Interviewer: What is the target?

Designer: D-aminoacyl-tRNA deacylase from the grass family, an enzyme that removes D-amino acids from tRNA. The site is mostly loops, with a few helical residues. Every structure and binding change here comes from computation rather than experiment.

Interviewer: The target sequence is: MPDNLYGSLLVNCTYKGVPHLREDETPPQGGTPGWAAIPNPRIGPWLRLMQKIAAEQGLVPEFEITLEATHHGPVTSTPTMFVEIGSTEEYWGRQDAAQAIALVLRKGLGLEDGNDVGSWQGNGEKVLLGIGGGHYAPRHMDIVIKDGVWVGHLLSGYSLPMDTPSQVNGKTSGEVAGMWKHSIKVSYEATKAAFPGSEVIAHLDHKSFKGWQKNAVTSYLQEENIRIGKPSDFF

The starting binder, a nanobody, is: QVQLQESGGGLVQPGGSLRLSCAASGDINDDYDLGWYRQSPGKQRELVATIYGEGRTYHVYSVKGRFTISRENAKNAWYLQMNSLKPEDTGVYYCHAVGFFESPSWGQGTQVTVSS

Backbone model:
């Protein structure tokens, strides 16, 4: 195994637009400022399918099967996700990994037996909205890898700009400004749209927050009546 | 917010090379994703390359194999080595930094012109 490098089979939400940018800012990768794409409901189920196939094909643990936080992509009207061999170029030519991805696509799209994987049927009640963490989502992954868990957007700290607030005697003074509220709101609404009839529950990567950030996010979620879940609430 | 300053732009013939540098006013660490963007005449600003905090890189398809992004955190700097330049690469190049829980920071831009 490489000491410092892993191959990755990734399932990503397409995060079209840049909800953390103000309307008067130029989006760096295109898209619509202040907007979040509707996530593909298949992300959780296909992550689990990929993990099963990768294990059966002998790709684990050389390849890590993981979610990546949503990043920018082209503007589309259809929920989109990426399934890719990630990380470094030396792994991109691996035919065994490519064959595993092809099998995930065949089974996931129902091309083997007409039964696709991961269509939302309205029979699941809870959907995870991930808040916090970096480009990869290990704390959210601990939950999403469990059977039956649905996942919407994963908002990394890079999608949650929070202006450093004034401090008086080491305590936060006043409201925390920045686009973080908007990012959460539009991603929550997009997740609800992808999972009609569900309860969207926020899961926080607590270790990624400073105290004042966590307090602000928690207070906002409570104000908006968005339930904050612990891992057992999802399964 | 860090302040960013690009350097290294200029006029070069097709097939030539340039190395762009970005200097940051504050400490750059592993919590920063660093990038280069460009804006060609009549087009929107587009991503060219990103180097993440953990050292992984991403290059858009049109520059892959020709451009290489790198970073030197100890110098608060990152670079874009541009080889085999084409007229299509002409534009204003901006450096870009995104800190964890921070709004993006942009440089002022440096002109790159590829013409005979």
């Amino acid at each position: 195994m490489p000491d410092n490098l892993y191959g990755s089979l990734l399932v990503n939400c397409t995060y079209k637009g840049v909800p953390h940018l103000r309307e008067d800012e130029t989006p760096p990768q295109g898209g619509t400022p202040g907007w979040a794409a509707i996530p593909n409901p298949r992300i959780g189920p296909w992550l689990r399918l990929m993990q099963k196939i990768a294990a059966e094909q002998g790709l684990v643990p050389e390849f890590e099967i993981t979610l990546e936080a949503t990043h920018h992509g082209p503007v589309t009207s259809t929920p989109t996700m990426f399934v890719e061999i990630g990380s470094t170029e030396e792994y991109w030519g691996r035919q065994d990994a490519a064959q595993a991805i092809a099998l995930v696509l065949r089974k996931g799209l129902g091309l083997e037996d007409g039964n696709d994987v991961g269509s939302w049927q309205g029979n699941g009640e809870k959907v995870l909205l991930g808040i916090g963490g970096g480009h990869y989502a290990p704390r959210h992954m601990d939950i999403v890898i469990k059977d039956g868990v649905w996942v919407g957007h994963l908002l990394s700290g890079y999608s949650l700009p929070m202006d450093t607030p004034s401090q008086v005697n080491g305590k936060t003074s006043g409201e925390v400004a920045g686009m973080w509220k908007h990012s959460i709101k539009v991603s929550y609404e997009a997740t609800k749209a992808a999972f009609p009839g569900s309860e969207v529950i926020a899961h926080l990567d607590h270790k990624s927050f400073k105290g004042w950030q966590k307090n602000a996010v928690t207070s906002y979620l409570q104000e908006e009546n968005i339930r904050i879940g612990k891992p057992s609430d999802f399964f | 917010q860090v302040q960013l300053q690009e350097s290294g732009g200029g006029l070069v013939q097709p097939g030539g090379s340039l190395r762009l540098s970005c200097a940051a006013s504050g400490d750059i660490n592993d919590d920063y994703d660093l990038g280069w963007y460009r804006q060609s005449p009549g087009k929107q600003r587009e991503l060219v390359a990103t180097i993440y905090g953990e050292g992984r890189t991403y290059h858009v398809y049109s520059v892959k194999g020709r451009f290489t992004i790198s970073r030197e955190n100890a110098k608060n700097a990152w670079y874009l080595q541009m080889n085999s330049l084409k007229p299509e690469d002409t534009g204003v190049y901006y450096c870009h930094a995104v800190g964890f829980f921070e709004s993006p920071s942009w440089g002022q831009g440096t002109q790159v012109t590829v013409s005979s």

With both chains numbered sequentially, not by an antibody scheme, how do they meet?

Designer: The binder's CDR3 loop lays Phe100 and Phe101 against the target around Gly157. CDR1 reaches target His135 and Tyr158, CDR2 reaches His135 and Tyr136, and the framework touches Pro28, Gln29 and Trp92. Each step mutates the best binder so far, the template.

Interviewer: The first step changes CDR3: valine 98 to isoleucine, phenylalanine 100 to tyrosine and serine 103 to tyrosine. What happens?

Designer: Predicted affinity increases, and this becomes the template. Ile98 packs on target Tyr158, as valine does. Tyr100 keeps the ring's contacts and adds a hydrogen bond to the target's Gly134 backbone. Where serine only grazes target Pro161, Tyr103 packs on Pro161 and Met179 and hydrogen-bonds to the latter's backbone. Tyrosine offers both a ring and a hydroxyl, which plausibly suits these spots, though the mutations share the credit.

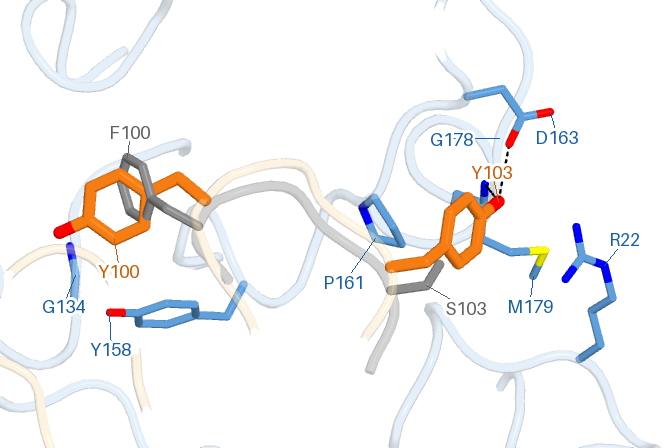
Phenylalanine 100 to tyrosine and serine 103 to tyrosine near target Gly134, Pro161 and Met179, with old side chains gray, new ones orange and target residues blue. The close-ups each come from a single predicted structure, whose polar contacts are dashed; the description keeps to bonds found in a majority of the models.

Interviewer: What about aspartate 31 to asparagine in CDR1, with glutamate 102 to alanine and tyrosine 103 to asparagine?

Designer: Predicted binding is much weaker, with no reliable pose, so the template stays. Asparagine probably cannot match Tyr103's packing, yet the starting binder docks with serine there. Asp31 bonds to target Tyr158 through backbone and Glu102 only brushes Pro161, so the contacts leave so large a drop unexplained.

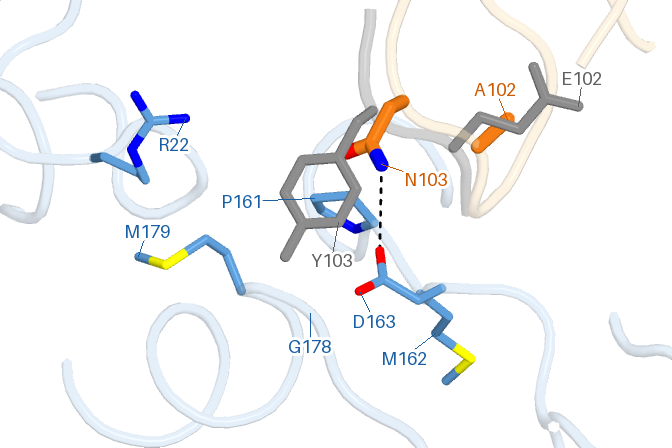
Tyrosine 103 to asparagine and glutamate 102 to alanine, near target Pro161, Asp163 and Met179.

Interviewer: And tyrosine 100 to phenylalanine, phenylalanine 101 to leucine and tyrosine 103 to leucine?

Designer: These are expected to hurt badly, and no convincing complex emerges. In the template, Phe101 packs on target Gly157, Leu160, Met162, Phe209 and Gln213, while its backbone hydrogen-bonds to those of Gly157 and Met162. Leucine may fill that largely hydrophobic space poorly, though two tyrosines disappear as well.

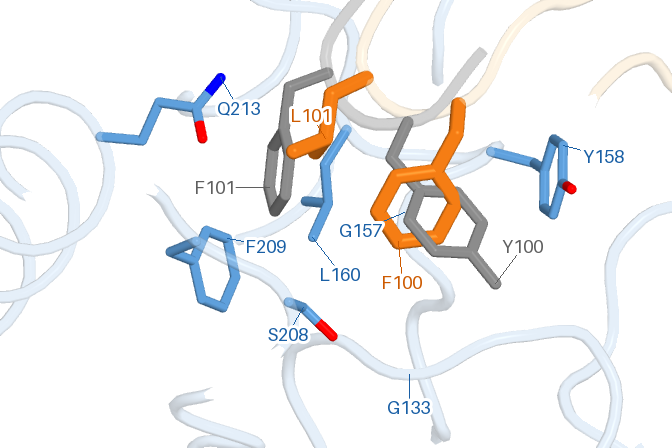
Phenylalanine 101 to leucine and tyrosine 100 to phenylalanine, near target Gly157, Leu160 and Phe209.

Interviewer: How about aspartate 33 to glutamate in CDR1, isoleucine 98 to glutamine and tyrosine 103 to serine?

Designer: Predicted affinity is about level, so the template stands. Ser103 loses the hold on target Met179, Gln98 still packs on Tyr158, and Glu33 hydrogen-bonds to His135 but no longer to Tyr158. The pose shifts: binder Arg56 gains a salt bridge to target Glu68, and Tyr100's hydrogen bond moves from Gly134 to Gly133. Gains may be offsetting losses.

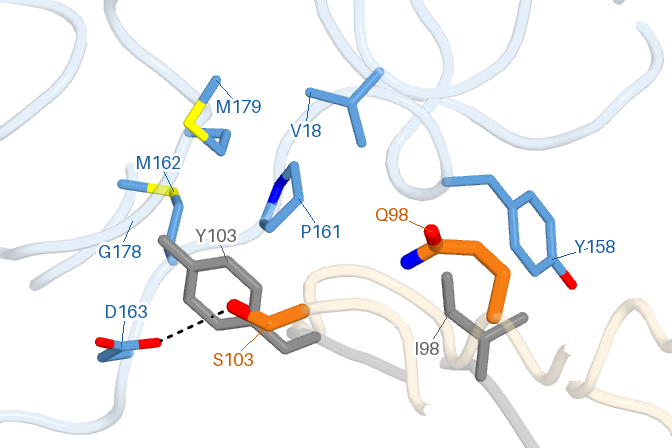
Tyrosine 103 to serine and isoleucine 98 to glutamine, near target Tyr158, Pro161 and Met179.

Interviewer: What comes of tyrosine 100 to phenylalanine, phenylalanine 101 to isoleucine and glutamate 102 to serine?

Designer: A large decrease in predicted affinity, and no dependable pose. The starting binder accommodates Phe100, and Glu102 makes little contact, so suspicion falls on Ile101. Its branched side chain is hydrophobic but shaped quite unlike a flat ring.

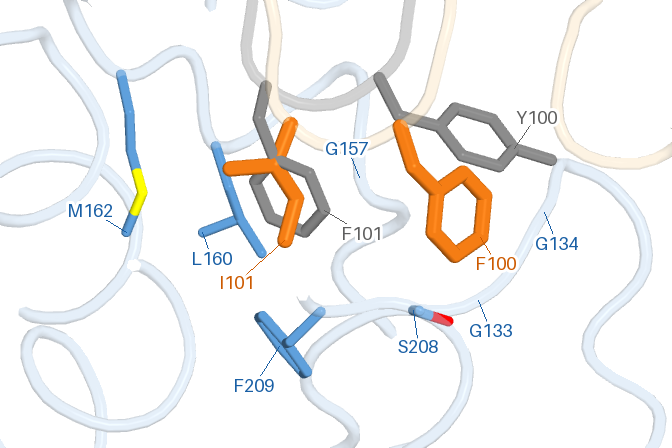
Phenylalanine 101 to isoleucine and tyrosine 100 to phenylalanine, near target Gly134, Met162 and Phe209.

Interviewer: Suppose we take aspartate 33 to arginine, tyrosine 100 to valine and phenylalanine 101 to isoleucine?

Designer: Predicted binding is far weaker, and the binder finds no clear placement. Both central rings are gone, and a long, positive side chain replaces the aspartate that hydrogen-bonds to target His135 and Tyr158. Any of these could contribute.

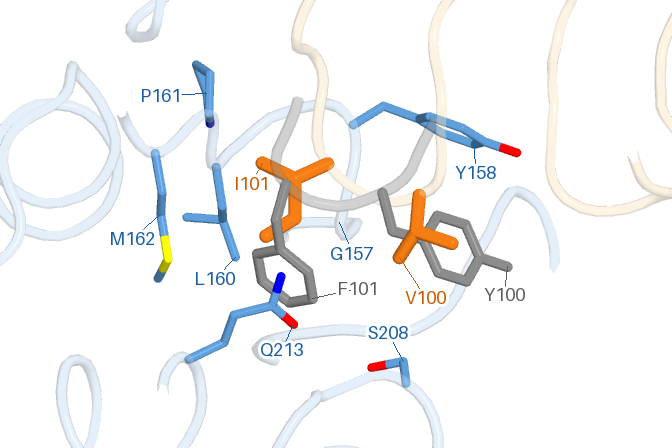
Phenylalanine 101 to isoleucine and tyrosine 100 to valine, overlaid on the template's pose near target Gly157, Tyr158 and Met162.

Interviewer: And tyrosine 32 to aspartate in CDR1, aspartate 33 to glutamate and phenylalanine 101 to glycine?

Designer: That set is expected to hurt greatly, leaving the pose unresolved. Binder Tyr32 only skims target Tyr158, and Glu33 is tolerated in an earlier step. Gly101 is the likeliest cause, since it removes the side chain and may loosen the backbone that pairs with the target.

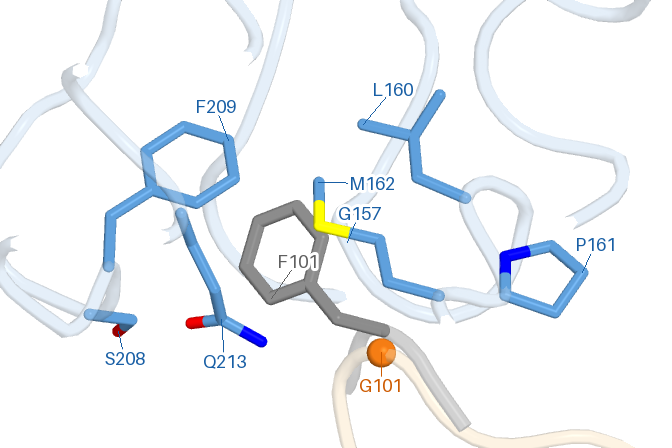
Phenylalanine 101 to glycine, near target Leu160, Met162 and Phe209.

Interviewer: What about aspartate 33 to glutamate and leucine 34 to phenylalanine in CDR1, with glutamate 54 to aspartate in CDR2?

Designer: Predicted binding is stronger, and all three enter the template. Glu33 packs on target His135 and Tyr158 but lacks aspartate's hydrogen bonds to them. Position 34 has no lasting target contact with either residue, and position 54 stays at the fringe of target Tyr136. These contacts do not account for the gain.

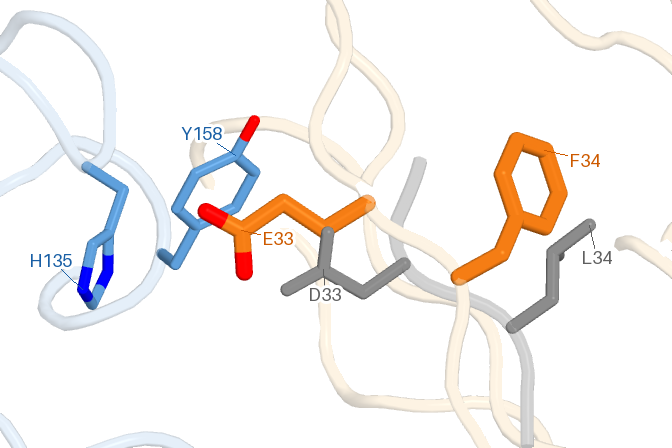
Aspartate 33 to glutamate and leucine 34 to phenylalanine, with target His135 and Tyr158.

Interviewer: From there, glutamate 33 to tyrosine, tyrosine 100 to leucine and glutamate 102 to isoleucine?

Designer: Predicted affinity decreases sharply, with no trustworthy pose. Binder Tyr100 lies against target Gly133, Gly134 and Gly157. Glycines leave backbone exposed, which may suit a flat ring better than leucine. A bulky Tyr33 could also crowd target His135 and Tyr158.

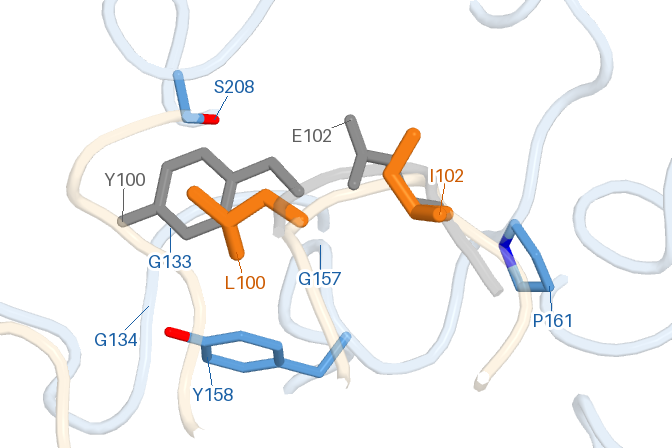
Tyrosine 100 to leucine and glutamate 102 to isoleucine, near target Gly133, Gly134 and Pro161.

Interviewer: How do arginine 56 to phenylalanine in CDR2, glycine 99 to proline and tyrosine 100 to histidine fare?

Designer: They are expected to hurt severely, and the docking becomes uncertain. Phenylalanine cannot form Arg56's salt bridge with target Glu64, proline may distort CDR3, and histidine is shorter and more polar than tyrosine. Their effects cannot be separated.

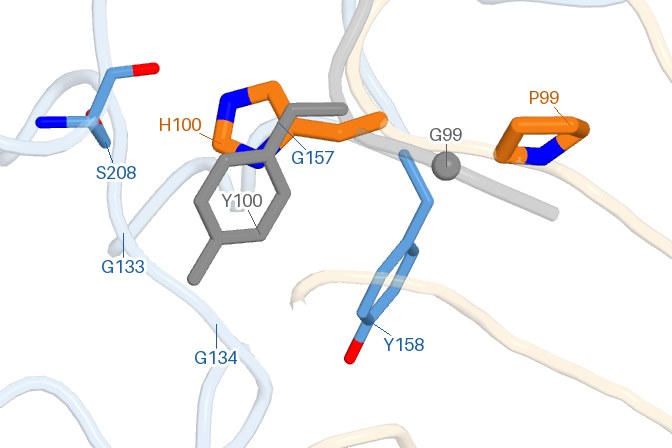
Tyrosine 100 to histidine and glycine 99 to proline, near target Gly134, Gly157 and Tyr158.

Interviewer: And tyrosine 58 to lysine in CDR2, with phenylalanine 101 to tyrosine?

Designer: Predicted binding is much weaker, without a credible pose. Binder Tyr58 has no consistent target contact, which points toward position 101. Even one added hydroxyl may fit badly among target Leu160, Met162 and Phe209, although Lys58 could act indirectly.

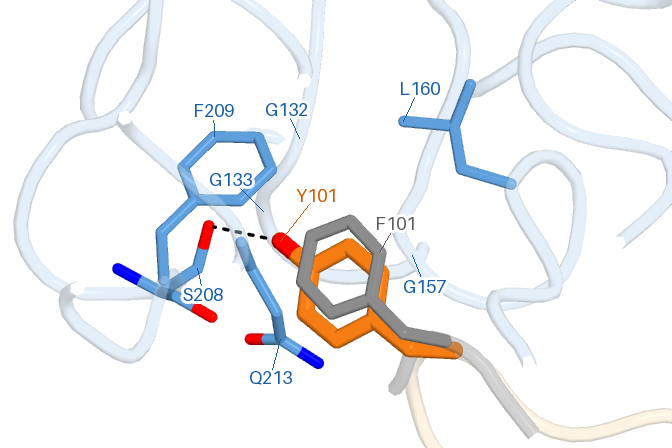
Phenylalanine 101 to tyrosine, near target Leu160, Phe209 and Gln213.

Interviewer: What of glutamate 33 to methionine and arginine 56 to isoleucine?

Designer: Predicted affinity is essentially unchanged, and the template stays. Met33 keeps target Tyr158 but leaves His135. Ile56 still packs on Tyr136 without the Glu64 salt bridge, and the binder's framework Trp106 gains contact with target Pro28. Neither charge appears essential.

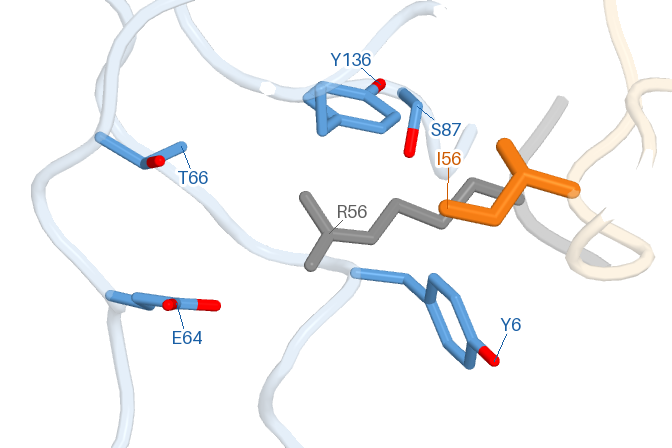
Arginine 56 to isoleucine, near target Glu64 and Tyr136.

Interviewer: And aspartate 31 to asparagine, with glycine 53 to alanine in CDR2?

Designer: The pair is expected to help, and both join the template. Asn31 keeps the backbone hydrogen bond to target Tyr158, which Ala53 now lightly touches. So little changes that the reason is unclear. Asn31's presence here does suggest it is not the main culprit in the second step.

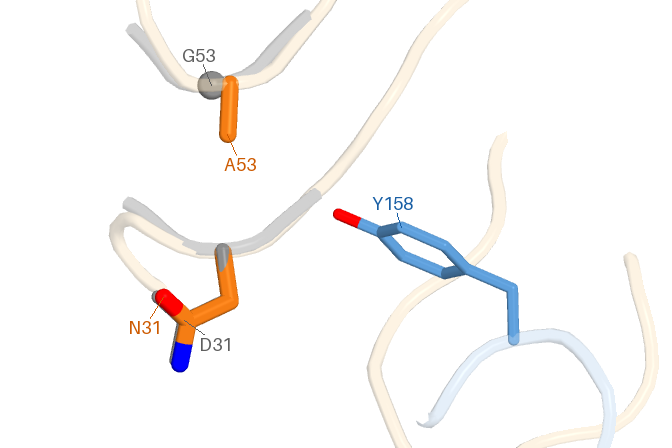
Aspartate 31 to asparagine and glycine 53 to alanine, beside target Tyr158.

Interviewer: What happens with glycine 99 to glutamine and tyrosine 100 to alanine?

Designer: Predicted affinity decreases steeply. Ala100 still packs on target Gly157 and Tyr158 but loses Gly133, Gly134, Ser208 and the hydrogen bond. Gln99 merely grazes Tyr158, and binder Gln44 loses target Thr26. The missing tyrosine probably explains much of the drop.

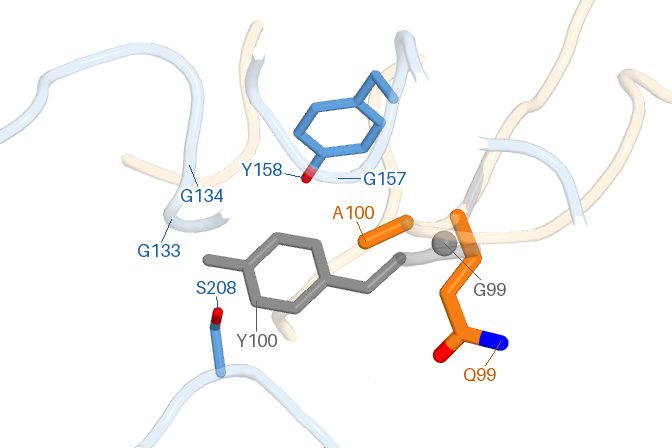
Tyrosine 100 to alanine and glycine 99 to glutamine, near target Gly134, Tyr158 and Ser208.

Interviewer: Which design is best overall?

Designer: The template carrying Asn31, Glu33, Phe34, Ala53, Asp54, Ile98, Tyr100 and Tyr103. Its predicted binding is far stronger than the starting binder's, with moderate confidence in the interface. Its sequence is: QVQLQESGGGLVQPGGSLRLSCAASGDINDNYEFGWYRQSPGKQRELVATIYADGRTYHVYSVKGRFTISRENAKNAWYLQMNSLKPEDTGVYYCHAIGYFEYPSWGQGTQVTVSS

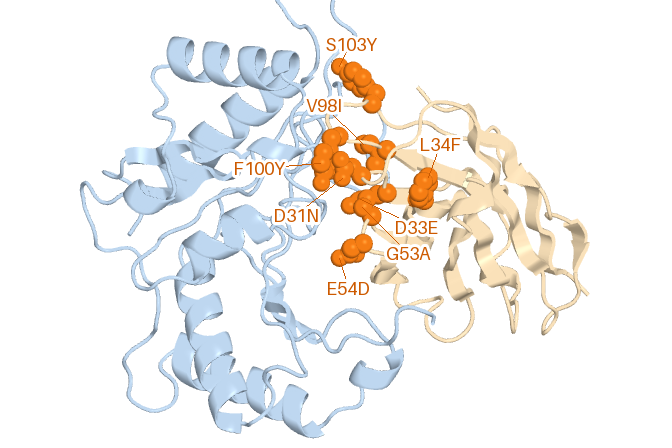
The final complex, target pale blue and binder pale orange, with side chains that differ from the start as orange spheres.

Interviewer: So what does this target want from a binder?

Designer: The predictions favor two neighboring rings in CDR3: Phe101 against target Leu160, Met162 and Phe209, and Tyr100 along the glycines, hydrogen-bonded to Gly134. Tyr103 adds a useful but dispensable hold on target Pro161 and Met179. Around target Tyr158 and Tyr136 there is more freedom: binder position 33 takes aspartate, glutamate or methionine, 98 takes valine, isoleucine or glutamine, and 56 takes arginine or isoleucine.

They argue against replacing Phe101, even with tyrosine, or putting anything smaller than phenylalanine at 100. Every such design has far weaker predicted binding, as does every one replacing Glu102, though none of those mutations appears alone.